# Mutating a minibinder against an Arenibacter PepSY-like protein

The target is a beta-lactamase-inhibitor-like, PepSY-like protein from Arenibacter.

Target sequence: MKYSYVTLMLLLLLGPNCYSQAKLEREHRIQKSQFPSINMDHLPMENTKNIRYYREIDTSKITYTLKFRKGKMHYHLDYNEKGTLQNTGFIVKEIDIPTDTYAQIRSVLNANFEKIKIKYIQQRYLGSSENVLKNTFQNLMLPSNTYKVMFRGKKVDQREDYFAIFNAEGYLIKTTTALPANYDRVLY

Starting binder: MKDKEYFKKEIKKIKKELKKIAPDINKLKDKDKKGILRHSYKSALRQLKRLLNNLENEDYDEENIELIFKQAEKAKKKLKKFKEIYLKLKK

The predicted pose of the binder on its target:
Amino acid sequence: MKYSYVTLMLLLLLGPNCYSQAKLEREHRIQKSQFPSINMDHLPMENTKNIRYYREIDTSKITYTLKFRKGKMHYHLDYNEKGTLQNTGFIVKEIDIPTDTYAQIRSVLNANFEKIKIKYIQQRYLGSSENVLKNTFQNLMLPSNTYKVMFRGKKVDQREDYFAIFNAEGYLIKTTTALPANYDRVLY
Amino acid sequence: MKDKEYFKKEIKKIKKELKKIAPDINKLKDKDKKGILRHSYKSALRQLKRLLNNLENEDYDEENIELIFKQAEKAKKKLKKFKEIYLKLKK
Repeated sequence: MKYSYVTLMLLLLLGPNCYSQAKLEREHRIQKSQFPSINMDHLPMENTKNIRYYREIDTSKITYTLKFRKGKMHYHLDYNEKGTLQNTGFIVKEIDIPTDTYAQIRSVLNANFEKIKIKYIQQRYLGSSENVLKNTFQNLMLPSNTYKVMFRGKKVDQREDYFAIFNAEGYLIKTTTALPANYDRVLY
Repeated sequence: MKDKEYFKKEIKKIKKELKKIAPDINKLKDKDKKGILRHSYKSALRQLKRLLNNLENEDYDEENIELIFKQAEKAKKKLKKFKEIYLKLKK
């Protein structure tokens, strides 16, 4: 494909960029008017900055994410398309994670990849209750917390971006390949 | 007996003790040992700050308060273990 507008072919055809053509970011930014109606009663939105609204469409579900900064914390709140809270959390550094938990996370990653470079980590709170929001904004450490780690991993001859989800003790729950942040996903 | 004010005082004391060790860690020549201890030191400080903030917050149910107290007890044990590891690596 030689031209972005073309004929030329965009054809449809192929190579490193072959089949087509439209690329979507994993999340793409939307306007507030496109975000589902949500319960704002227990959101401490005073003194928040950089409020952004996102939508991700996966083959299995649609997720709406509200992101903002409050103090030094970068929060995310994930909702389904009905506006029901699914999970919440914030970005953490490795030093914010209990030492034993982080050591276990690194052990799992190092056992499965030749090299890893962590890009970011989320401390996550699952569920839809009012207490989930309260616990999140109080940074309460719960046995039910999970950590979502975005990283680049080298495996054999291949370097890719991944995310992995670990429980509060550092044991792996899920791993998957991540799409590059600069592209939207297109469902075909 | 052991209430919120007791644990606040204990966490502040642990934080003070931990900070006294920081200059000694910076004097270590072994870069690998120094890196490990500096990382553990910074992580411990972040956890102590979190616990203190939790203990200062009044908006918890009994289950969460008890969990916070258990975490504060673990912080005391982790400081003791951190000192033991530091003394072994210092030699």

All structures and binding outcomes here are computed predictions, and none is measured in an experiment.

## The binder's second and third helices

How would you characterise the predicted effect of L67M on binding?

Result: Unfavourable; predicted binding suffers, and the starting design stays. Leu67, in the binder's helix 3, rests against the target's loop residues Leu142 and Pro143. Methionine keeps only Leu142, so its flexible, unbranched chain seems to cover this nonpolar patch less well.

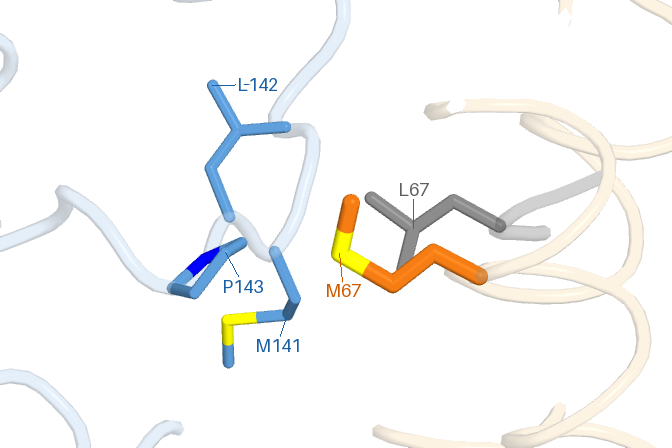
L67M beside the target's Met141, Leu142 and Pro143, with the old side chain gray, the new one orange and target residues blue. These views use one predicted model apiece and draw its polar contacts as dashes; the text follows the consensus of the predictions, so the two can differ.

In predicted binding, is S43D an improvement or a regression over the best design so far?

Result: A large regression, so the mutation is dropped. Ser43, in the binder's helix 2, touches the target's Ile95 and hydrogen-bonds to its backbone. The mutant cannot be placed reliably on the target. Aspartate cannot donate a side-chain hydrogen bond, and the target's nearby Glu94 and Asp96 probably repel its charge.

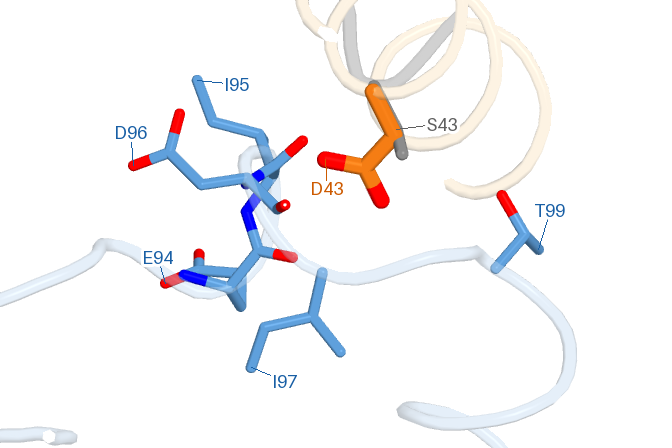
S43D laid onto the earlier design's pose, near the target's Glu94, Ile95 and Asp96.

Where is the Q47V, D59H mutant predicted to land relative to the best design so far?

Result: Far below it; neither mutation is kept. Gln47, in the binder's helix 2, hydrogen-bonds to the backbone of the target's Asp96, whereas valine only leans on the target's Met141. In the binder's loop, Asp59 grazes the target's Lys134 and Gln138, and His59 bonds to Gln138 through its own backbone. Losing the Gln47 bond may be the cost, but the two mutations cannot be separated.

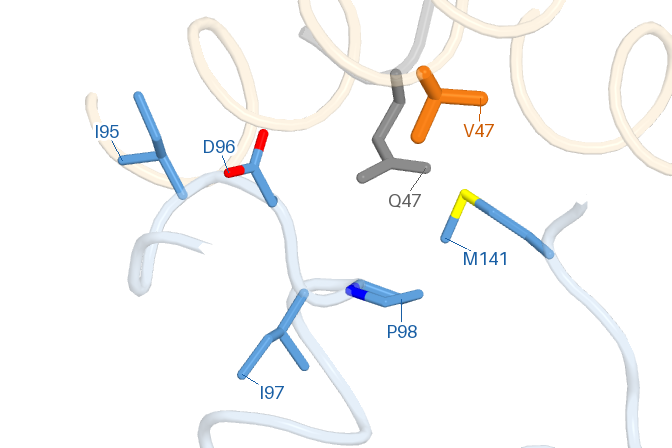
Q47V with the target's Asp96, Pro98 and Met141.

What is the predicted effect of R46K together with L67Y?

Result: Favourable; predicted binding improves, and this becomes the best design so far. In the binder's helix 2, Lys46 preserves the arginine's contact with the target's Ile95 and its salt bridge to Asp96. Tyr67 holds the target's Leu142 and Pro143, as leucine does, and adds Met141. Elsewhere, binder Arg50 gains a bond to the target's Asn139 backbone, while binder Ser43 loses its bond to Ile95. The ring's wider coverage is a plausible cause, though the gain belongs to the pair.

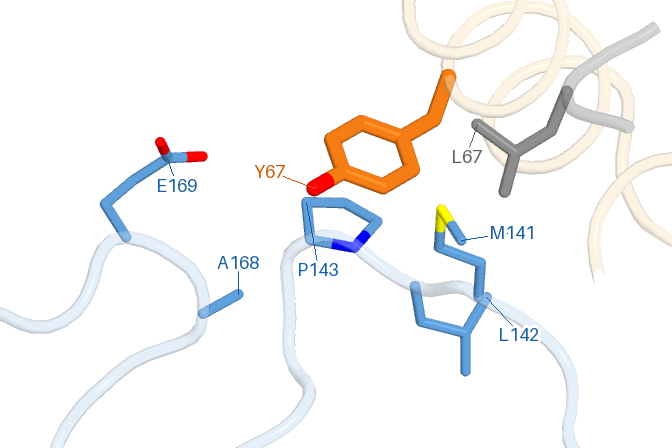
L67Y with the target's Met141, Leu142 and Pro143.

## Facing the target's Asp96 and its Asn139–Pro143 loop

Is Q47R with Y67L a predicted improvement or regression over the best design so far?

Result: A large regression, and both are discarded. Binder Gln47 bonds to the target's Asp96 backbone and lies against Pro98, while binder Tyr67 spans the target's Met141 to Pro143. The mutant has no dependable bound arrangement. Leucine at 67 is tolerated in the starting design, which casts suspicion on the long, charged Arg47 without proving it responsible.

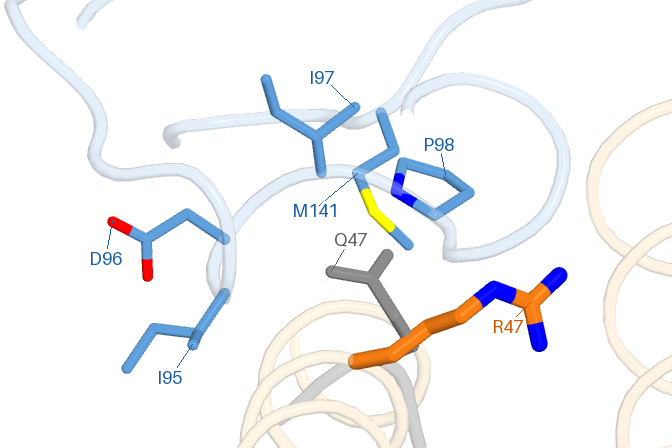
Q47R with the target's Asp96, Pro98 and Met141.

Where does R50Q with Y67R land in predicted binding, relative to the best design so far?

Result: Far below it, and neither is carried forward. Arg50, in the binder's helix 2, bonds to the target's Asn139 and to the backbone of Asn139 and Leu140, and lies along Met141. The mutant finds no convincing position on the target. Glutamine has less reach and fewer hydrogen-bond donors, and Arg67 brings charge to a nonpolar patch; either could be to blame.

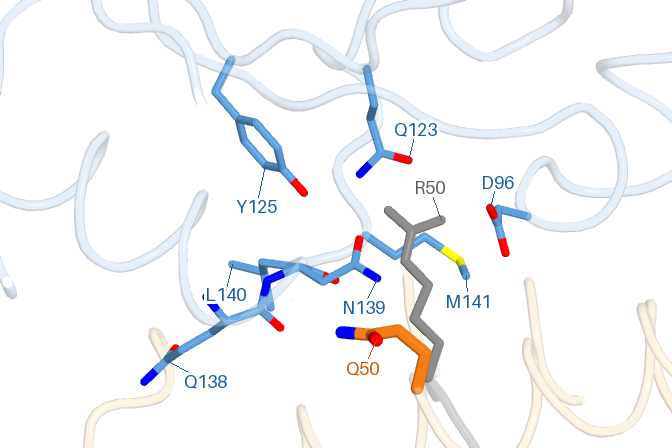
R50Q laid onto the earlier design's pose, near the target's Asn139, Leu140 and Met141.

How would you characterise the predicted effect of Q47P with N64L?

Result: Strongly unfavourable; predicted binding suffers, and both are rejected. Binder Pro47 gives up glutamine's contacts with the target's Asp96 and Pro98 and merely brushes Ile95. In the binder's helix 3, Leu64 keeps asparagine's contact with the target's Leu142 and adds Pro143. Proline tends to disrupt helices, so it is the likelier culprit, although it is not tested alone.

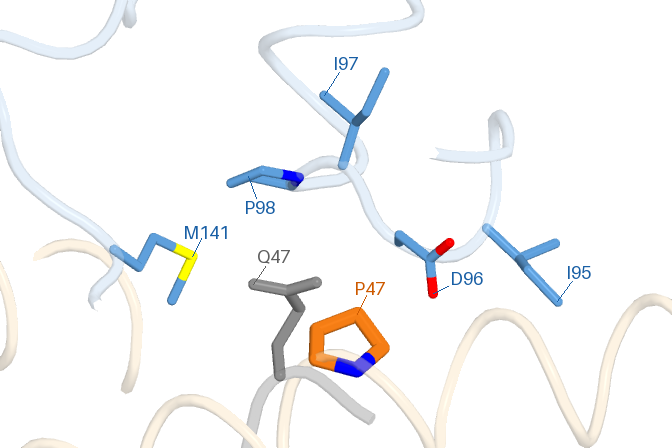
Q47P with the target's Ile95, Asp96 and Pro98.

For predicted binding, is K46W with Y67K an improvement or a regression over the best design so far?

Result: A large regression; Lys46 and Tyr67 stay. No trustworthy complex emerges, so any explanation rests on the old contacts. Tryptophan cannot replace lysine's salt bridge to the target's Asp96, and lysine at 67 has no ring to lay across the target's Met141 to Pro143. Both losses may contribute.

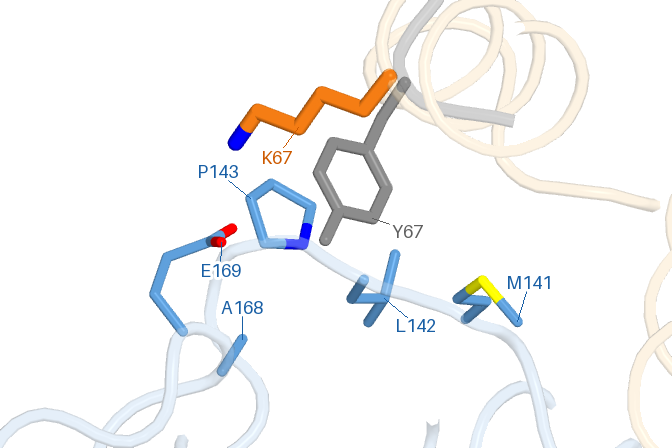
Y67K laid onto the earlier design's pose, beside the target's Met141, Leu142 and Pro143.

Where is R50N with N57I expected to land relative to the best design so far?

Result: Below it, so neither is kept. Binder Asn50 still hydrogen-bonds to the target's Asn139, but lacks arginine's bonds to the loop backbone and its contact with Met141. In the binder's loop, Ile57 touches the target's Gln138 without the hydrogen bond that Asn57 makes. Each mutation removes polar contacts, which may explain the decline.

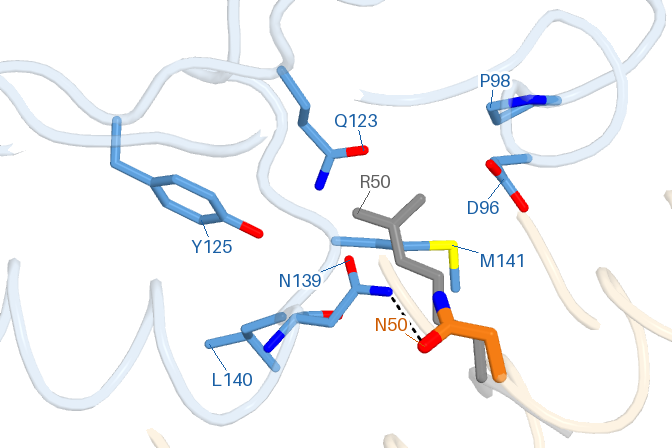
R50N with the target's Asn139, Leu140 and Met141.

What effect is R50F predicted to have on binding?

Result: Strongly unfavourable; predicted binding suffers, and Arg50 stays. Binder Phe50 still lies against the target's Asn139 and Met141, but makes none of arginine's hydrogen bonds. Binder Gln47 also shifts its backbone bonding from the target's Asp96 to Ile95 and Ile97. This single mutation suggests that bulk is not enough at position 50, and that the target's loop needs hydrogen-bond donors.

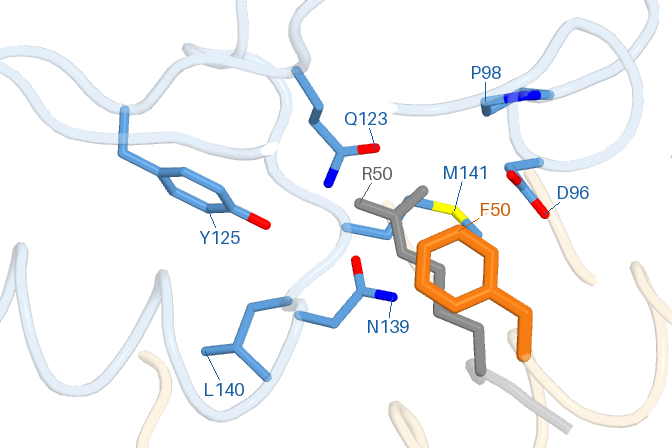
R50F with the target's Asn139, Leu140 and Met141.

## Around the target's Thr99 and beyond the interface

Is S43N a predicted improvement or regression over the best design so far?

Result: An improvement, and it is carried forward. By now, binder Ser43 hydrogen-bonds to the target's Thr99. Asn43 instead rests against Thr99 and bonds to the backbone of the target's Ile95 and Ile97. Asparagine is nearly the shape of the aspartate tried earlier, but is neutral and can donate hydrogen bonds, which probably suits this acidic stretch.

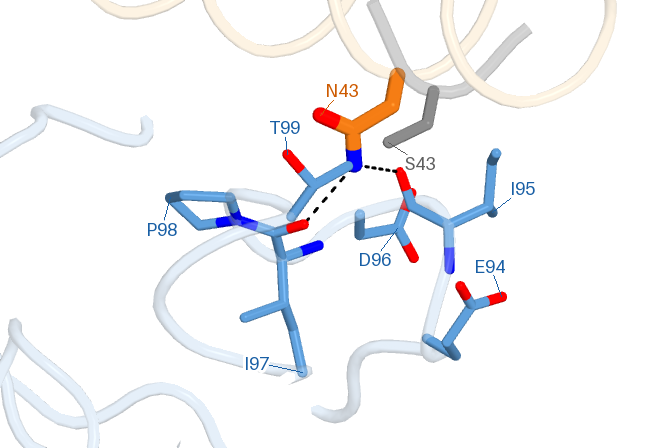
S43N with the target's Ile95, Ile97 and Thr99.

Where does S40L with K77E land in predicted binding, relative to the best design so far?

Result: Above it, and both are kept. Neither Ser40 in the binder's helix 2 nor Lys77 in helix 3 has a lasting contact with the target. Leu40 only skims the target's Thr99, and Glu77 stays clear. The contacts do not explain the gain, and neither mutation can be credited alone.

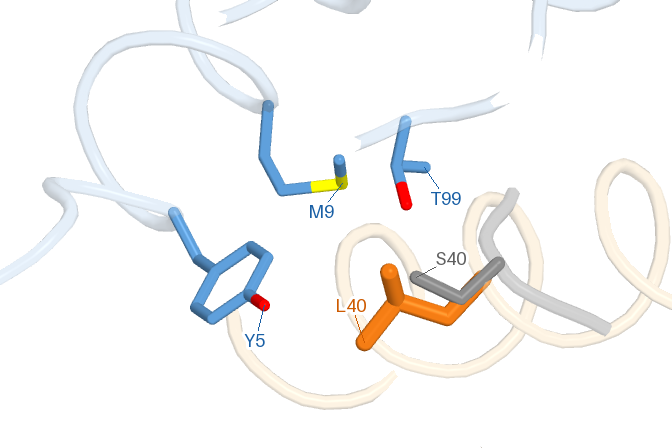
S40L, with the old binder laid onto the new pose, near the target's Tyr5, Met9 and Thr99.

How would you characterise the predicted effect of K46R with Y60L?

Result: Neutral; predicted binding is about the same, and the best design so far stands. Like lysine, binder Arg46 touches the target's Ile95 and forms a salt bridge with Asp96. In the binder's loop, Tyr60 has no consistent contact at this stage, and Leu60 only grazes the target's Leu140 and Leu142. Either positive residue appears to serve at 46.

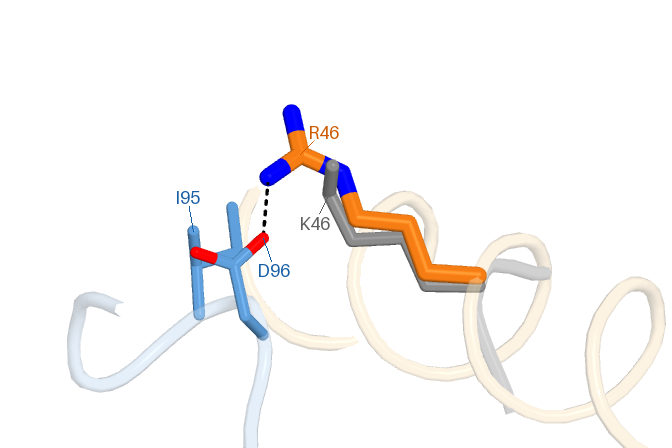
K46R with the target's Ile95 and Asp96.

In predicted binding, is L87E an improvement or a regression over the best design so far?

Result: A regression, so Leu87 stays. This position in the binder's helix 3 makes no stable target contact with either side chain. Distant contacts shift, with binder Gln47 leaving the target's Met141 and binder Asn53 losing its bond to the Gln138 backbone. Nothing at position 87 directly accounts for the loss.

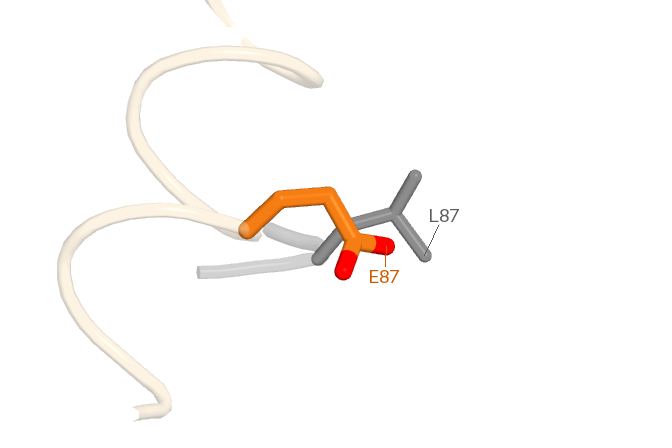
L87E, with no target residue close enough to be drawn.

Where is N43K with Y67F predicted to land relative to the best design so far?

Result: Far below it; both are dropped. Binder Lys43 touches the target's Glu94, Ile95 and Thr99 and forms a salt bridge with Glu94, but loses asparagine's backbone bonds. Binder Phe67 touches the same target residues as tyrosine. This points to position 43, where a salt bridge seems a poor substitute, though the missing tyrosine hydroxyl could also matter.

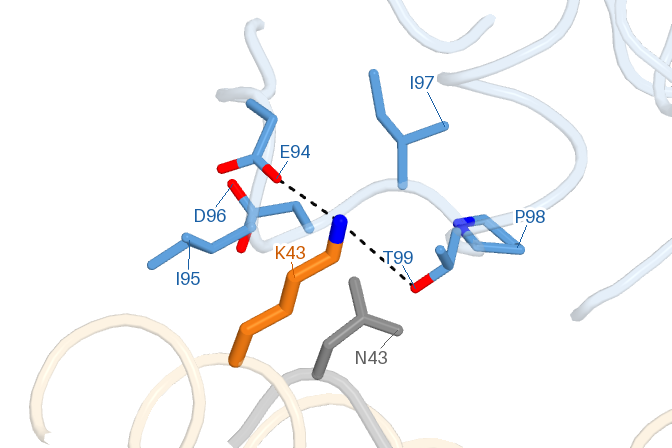
N43K with the target's Glu94, Ile95, Ile97 and Thr99.

## What the target wants from a binder

The best design overall carries S40L, S43N, R46K, L67Y and K77E. It is predicted to bind far better than the starting design, with a confidently modelled interface.

Final binder: MKDKEYFKKEIKKIKKELKKIAPDINKLKDKDKKGILRHLYKNALKQLKRLLNNLENEDYDEENIEYIFKQAEKAKEKLKKFKEIYLKLKK

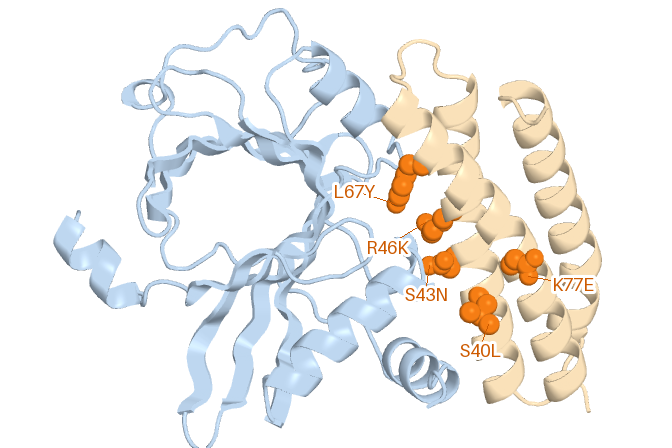
The final complex, with the target pale blue, the binder pale orange and side chains that differ from the start as orange spheres.

Along the target's Glu94 to Thr99, the predictions favour neutral amides that bond to backbone: binder Asn43 for Ile95 and Ile97, and binder Gln47 for Asp96. They also favour lysine or arginine at binder position 46, paired with the target's Asp96. Binder Lys74 and Lys78 form further modelled salt bridges with the target's Asp100, but are not tested by mutation.

At the target's Asn139 to Pro143 loop, the predictions favour arginine at binder position 50 for its hydrogen bonds, and a broad ring at 67, with tyrosine the best supported. Binder Asn53, Asn54 and Asn57 add bonds to the target's Gln138 and Met141.

The clearest changes to avoid, each predicted to hurt on its own, are aspartate at binder position 43, phenylalanine at 50, methionine at 67 and glutamate at 87. Replacing Gln47, shortening Arg50, putting tryptophan at 46 or placing positive charge at 43 or 67 also looks unfavourable, though that evidence comes only from paired mutations.